# A minibinder against acireductone dioxygenase

The starting design is a 64-residue minibinder that lays its strands against a helical stretch of acireductone dioxygenase from Cryptococcus neoformans.

Target sequence: MKAYIYDDKPGDQRLPHDTGIDIPEPTLAKLGVVYQRIPIDSEGAWESKIDEFAKERGYKNRDRITVTREGLGEAYEEKIKSFFDEHLHEDEEIRYILAGSGYFDIRGAEGVHEEQWIRIALEAGDLIVLPAGIYHRFTVDSANTITAMRLFQDEPKWTPYSRKADGTDKLGSRDKYLETVRVGVTA

Starting binder: MTKKEKAEKALKELKKKYPGLKIEEINSSEHLNYALTYKDRRYHALFFEKDGKYKLAIFENPFQ

Predicted structure:
Amino acid sequence: MKAYIYDDKPGDQRLPHDTGIDIPEPTLAKLGVVYQRIPIDSEGAWESKIDEFAKERGYKNRDRITVTREGLGEAYEEKIKSFFDEHLHEDEEIRYILAGSGYFDIRGAEGVHEEQWIRIALEAGDLIVLPAGIYHRFTVDSANTITAMRLFQDEPKWTPYSRKADGTDKLGSRDKYLETVRVGVTA
Amino acid sequence: MTKKEKAEKALKELKKKYPGLKIEEINSSEHLNYALTYKDRRYHALFFEKDGKYKLAIFENPFQ
Repeated sequence: MKAYIYDDKPGDQRLPHDTGIDIPEPTLAKLGVVYQRIPIDSEGAWESKIDEFAKERGYKNRDRITVTREGLGEAYEEKIKSFFDEHLHEDEEIRYILAGSGYFDIRGAEGVHEEQWIRIALEAGDLIVLPAGIYHRFTVDSANTITAMRLFQDEPKWTPYSRKADGTDKLGSRDKYLETVRVGVTA
Repeated sequence: MTKKEKAEKALKELKKKYPGLKIEEINSSEHLNYALTYKDRRYHALFFEKDGKYKLAIFENPFQ
């Protein structure tokens, strides 16, 4: 896993936008992001490790999603722009990359790169958990393909709330997230 | 007609074709995404413009 400050330059969202300023895992942890490397081995041990991770954290359901140009057809360009809209969820977002690669961008918070975009490059075997209330966005990279396992709690609050929409900043989940980061307590 | 009004017209026509279809607008800025439920299965719809024409794309939503 590689994380760095995003360059904020216009252009194709699927390009690296790498400033060369690396962000270490402990800094991501301060923002409430959980990361784990679970390599996809030929013996299938990764499945048991995902099951253990899910049990420990109470994730009751899962599915798989593949994003490709062919899979989205005529909607491809608009859909990838839609994934890239800055938003938050009122539950954790849990993704384990099964194949391909992509970028998850997260916003820094007070005391930890406030309002900067941090780009996290993920590939097969990477597991990431984004906390409820963190502003983030997703894109495929230039390879235009990613397959991820999505994990969920029993009744997930999956609705994305765009940062551009009225009231998103006032959601209780947003307030709770910011307080957690300010006092240095991870969820 | 605005883009949103055109989307609502398209969804009204879809609802005629699939009686019992439930439609919820997903809270988003400029992207017209909709959560659909039909016969206990979930889908997503995206209303968009390509080459001067408006289209409604429907994807299966695996959140079960």

Binder Leu46, Phe48 and Phe59 cover the target surface between Leu72 and Lys79, while binder Ile26 and Asn27 rest on target Pro160 and Tyr161. All structures here are modelled, and every effect on binding comes from computation rather than experiment. Replacements are always in the binder, and each is made on the incumbent, the best design so far.

## Design 1

Q: Binder Lys55 forms a salt bridge with target Glu74, and loop residue Phe63 grazes target Arg150. What do K55S and F63E do together?

A: Predicted affinity decreases sharply, and the binder has no reliable placement. Losing the salt bridge may contribute, but the replacements cannot be judged separately.

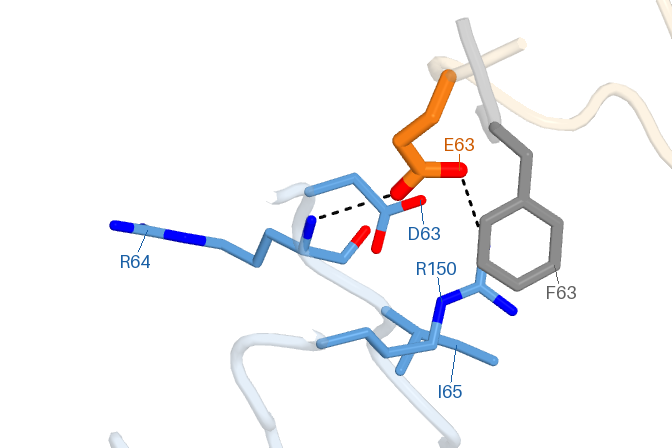
F63E near target Asp63, Arg64, Ile65 and Arg150, with the old side chain overlaid in gray, the new one orange and the target's residues blue. These views use one predicted model apiece and draw its polar contacts as dashes; the discussion ignores those that don't recur across predictions.

## Design 2

Q: The binder's terminal Gln64 has no lasting target contact. What follows from Q64H?

A: Predicted affinity is essentially unchanged, so the incumbent stays. His64 meets target Pro160 and makes a backbone hydrogen bond with target Arg95, but these additions bring no evident benefit.

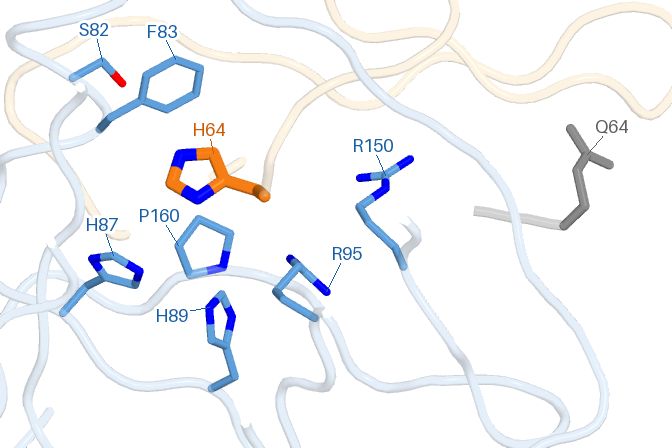
Q64H, overlaid near target His89, Arg95, Arg150 and Pro160.

## Design 3

Q: F63Y adds a hydroxyl to the ring that skims target Arg150. How does it fare?

A: This design is expected to be a weaker binder. Its pose is uncertain, so contacts cannot explain why.

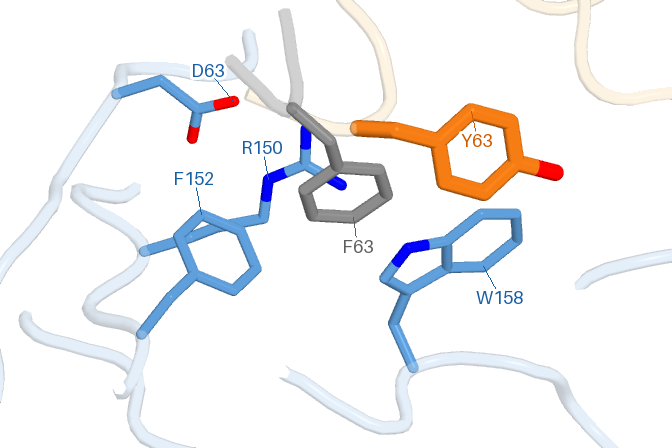
F63Y beside target Asp63, Arg150, Phe152 and Trp158.

## Design 4

Q: Arg42, on the binder's third strand, lies against target Trp158. What does R42A do?

A: Predicted affinity decreases, and no dependable pose emerges. Alanine is probably too short to cover the tryptophan ring as arginine does.

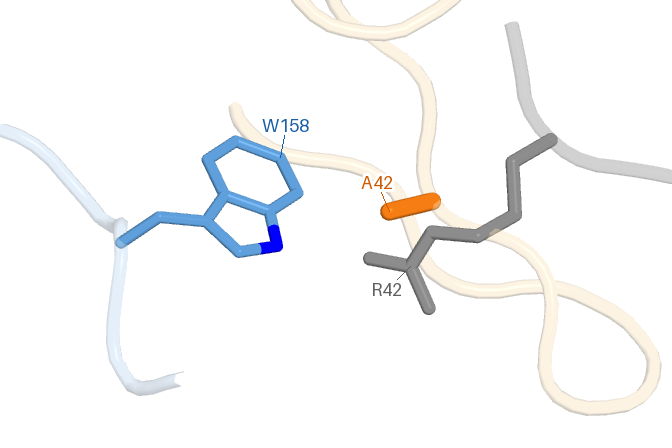
R42A with target Trp158.

## Design 5

Q: In a binder loop, Ser29 hydrogen-bonds to target Asp85 and His31 to target Glu78. Third-strand Leu46 touches target Glu78 and Lys79. What about S29D, H31L and L46Y?

A: A much weaker binder is expected, with no settled pose. Placing an acid near target Asp85 and removing histidine's hydrogen bond are plausible costs, though no replacement is isolated.

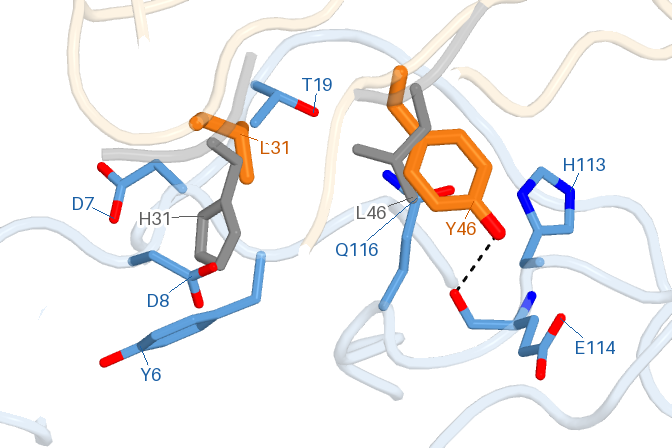
H31L and L46Y in overlay, with target Tyr6, Asp7, Asp8 and His113.

## Design 6

Q: On the binder's third strand, His44 brushes target Lys79 and Trp158, while Leu46 leans on target Glu78 and Lys79. What happens with H44W and L46N?

A: Predicted affinity falls steeply, and the placement becomes unreliable. Asparagine may sacrifice nonpolar packing, or tryptophan may crowd the interface.

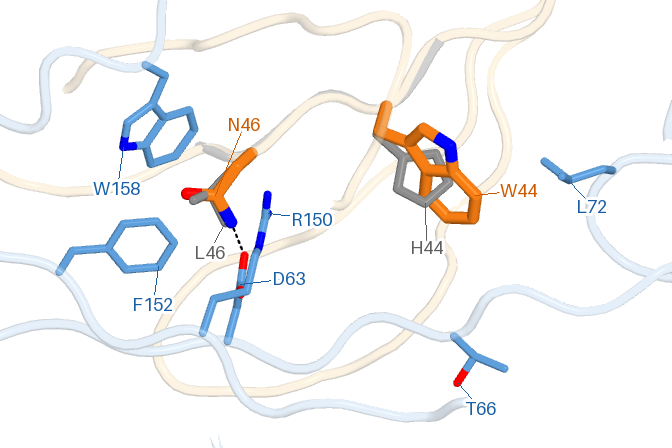
H44W and L46N in overlay, with target Leu72, Arg150, Phe152 and Trp158.

## Design 7

Q: F63D puts an acid where the binder's ring lightly meets target Arg150. What is the effect?

A: Predicted affinity holds about level, and the replacement is not kept. Binder Asp63 forms a salt bridge with target Arg150, but packing on target Trp158, Ala75 and Lys164 is lost elsewhere, perhaps cancelling the gain.

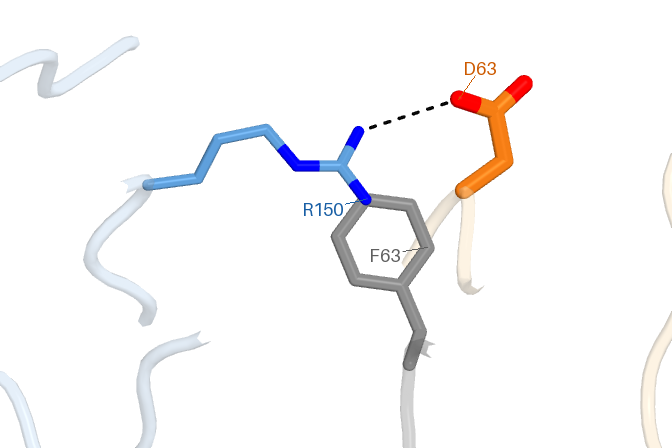
F63D, overlaid beside target Arg150.

## Design 8

Q: Binder Ser29 and His31 hydrogen-bond to target Asp85 and Glu78, respectively, and His31 also lies along target Lys81, Ser82 and Asp85. What do S29H and H31Y do?

A: Predicted affinity hardly moves, and the starting design remains the incumbent. His29 finds no stable partner, while Tyr31 keeps histidine's packing. The lost hydrogen bonds seem either dispensable or offset by new contacts elsewhere.

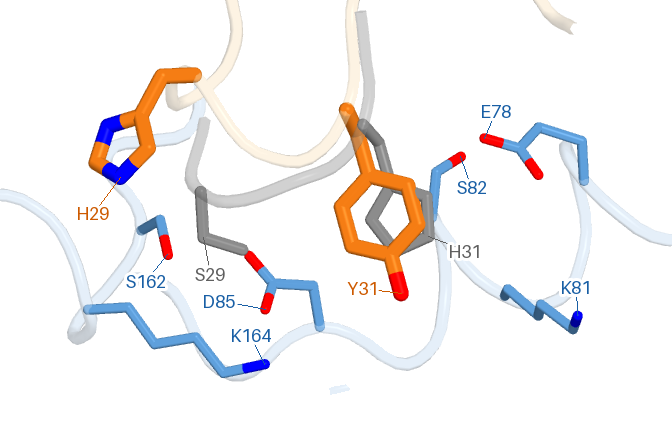
S29H and H31Y near target Glu78, Lys81, Ser82 and Asp85.

## Design 9

Q: Binder Leu46 sits against target Glu78 and Lys79. How does L46F fare?

A: Predicted affinity increases greatly, making this the incumbent. Phe46 keeps those partners and also reaches target Ala75 and Ser82, while binder His44 gains a hydrogen bond to target Lys79. The broad ring probably covers the helix more fully, outweighing the polar links that binder Lys3 and His31 lose to target Glu78.

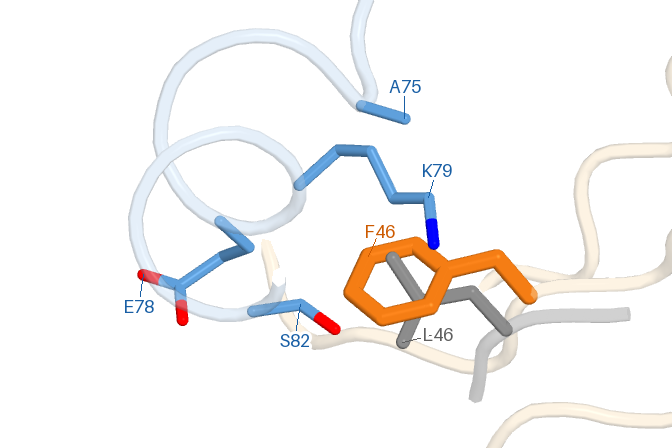
L46F with target Ala75, Glu78, Lys79 and Ser82.

## Design 10

Q: Binder loop residues Ser28 and Ser29 sit at the fringe of target Asp85 and Ser162, and Phe46 spans target Ala75 to Ser82. What comes of S28G, S29D and F46L?

A: The design is expected to be a far weaker binder. Gly28 makes only glancing contact, Leu46 gives up target Ala75 and Ser82, and binder Asp29 and Glu30 lie close to target Asp85. Reversing L46F likely accounts for much of the loss, and repulsion between acids may add to it.

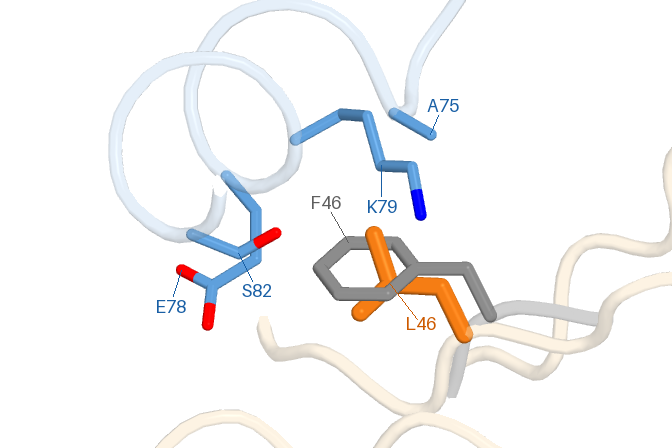
F46L with target Ala75, Glu78, Lys79 and Ser82.

## Design 11

Q: Binder Glu30 has no steady partner, and Arg42 rests on target Trp158. In this incumbent, Phe63 nestles among target Ile65, Val67, Leu72, Lys79 and Phe83. What do E30D, R42E and F63Y do?

A: There is a large decrease in predicted affinity, with no trustworthy pose. A hydroxyl may suit that mostly nonpolar pocket poorly. F63Y and another replacement of Arg42 were each unfavorable alone, so both positions are suspects.

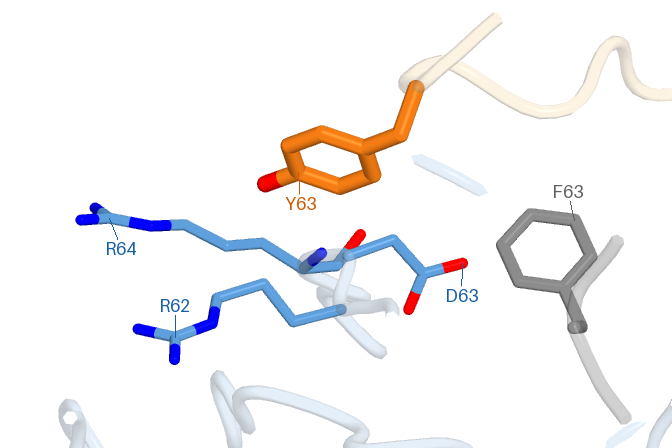
F63Y in overlay, with target Arg62, Asp63 and Arg64.

## Design 12

Q: Phe59, on the binder's fourth strand, contacts target Leu72, and Gln64 now grazes target Arg95, Arg150 and Pro160. What about F59Y with Q64H?

A: A slightly stronger binder is expected, and both replacements carry forward. Tyr59 keeps the packing and hydrogen-bonds to the backbone of target Leu72, while His64 touches the target only lightly. The new bond may explain the gain, although F59Y is not tested alone.

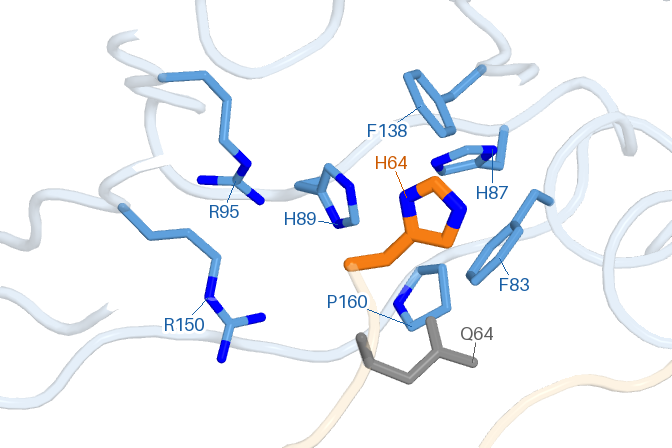
Q64H near target His89, Arg95, Arg150 and Pro160.

## Design 13

Q: Binder His31 lies along target Lys81, Ser82 and Asp85, His44 hydrogen-bonds to target Lys79, and loop residue Asn61 brushes target Arg64 and Arg150. What follows from H31Y, H44E and N61P?

A: Predicted affinity increases, and this becomes the incumbent. Tyr31 retains the packing, Glu44 forms a salt bridge with target Lys79, and Pro61 makes only faint contacts. Binder Phe63 also gains a backbone hydrogen bond with target Arg150. Charge pairing and a stiffer loop could both help, but the credit belongs to the set.

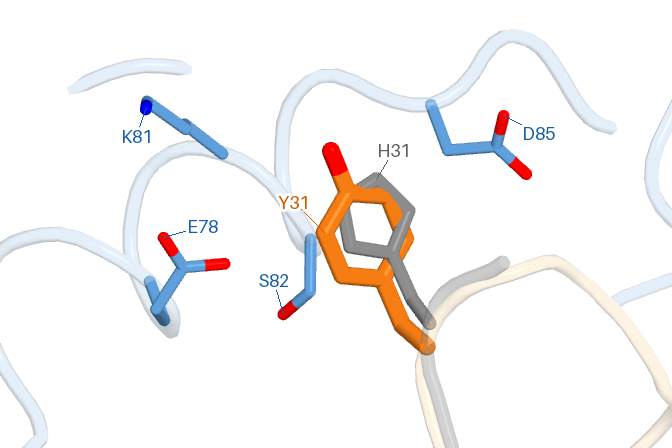
H31Y beside target Glu78, Lys81, Ser82 and Asp85.

## Design 14

Q: Binder Phe63 occupies the pocket around target Ile65 and Phe83, and His64 rests on target Trp158 and Pro160. What do F63K and H64L do?

A: Predicted affinity drops substantially. The binder shifts, with Lys63 skimming target Arg62 and Asp63, and Leu64 settling against those residues and target Arg64 and Met149. The salt bridge to target Lys79 disappears. A charged lysine is probably a poor substitute for the ring in that pocket, though H64L may contribute.

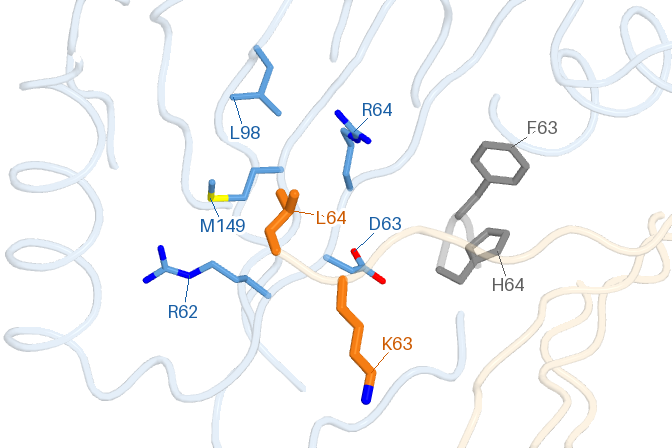
F63K and H64L in overlay, with target Arg62, Asp63, Arg64 and Met149.

## What this target wants

Design 13 is the best overall and is expected to be a much stronger binder than the start. It carries H31Y, H44E, L46F, F59Y, N61P and Q64H.

Final binder: MTKKEKAEKALKELKKKYPGLKIEEINSSEYLNYALTYKDRRYEAFFFEKDGKYKLAIYEPPFH

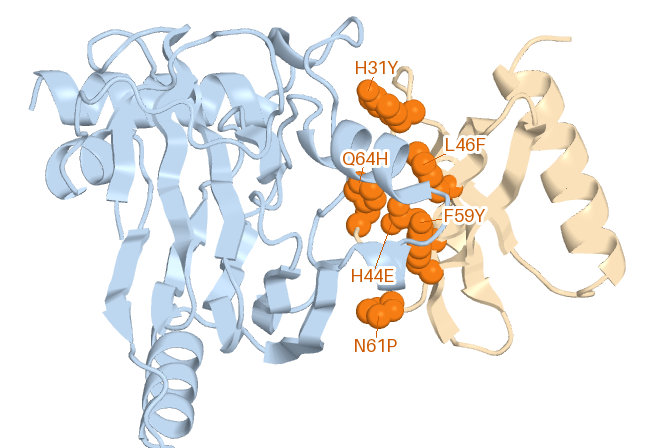
The whole final complex, with the target pale blue, the binder pale orange and side chains that differ from the start as orange spheres.

The predictions favor aromatic coverage of the target's helical stretch. Phenylalanine at binder position 46 has the clearest support, accompanied by Tyr31, Phe48 and Tyr59, while Phe63 fills the neighboring nonpolar pocket. Around these rings, the favored design pairs opposite charges: binder Glu44 with target Lys79, binder Lys55 with target Glu74, and binder Glu30 with target Lys164.

The predictions argue against alanine at binder position 42, tyrosine at 63 and a return to leucine at 46. On the less certain evidence of combined replacements, they also discourage an acid at 29, asparagine or tyrosine at 46, lysine at 63 and the loss of Lys55.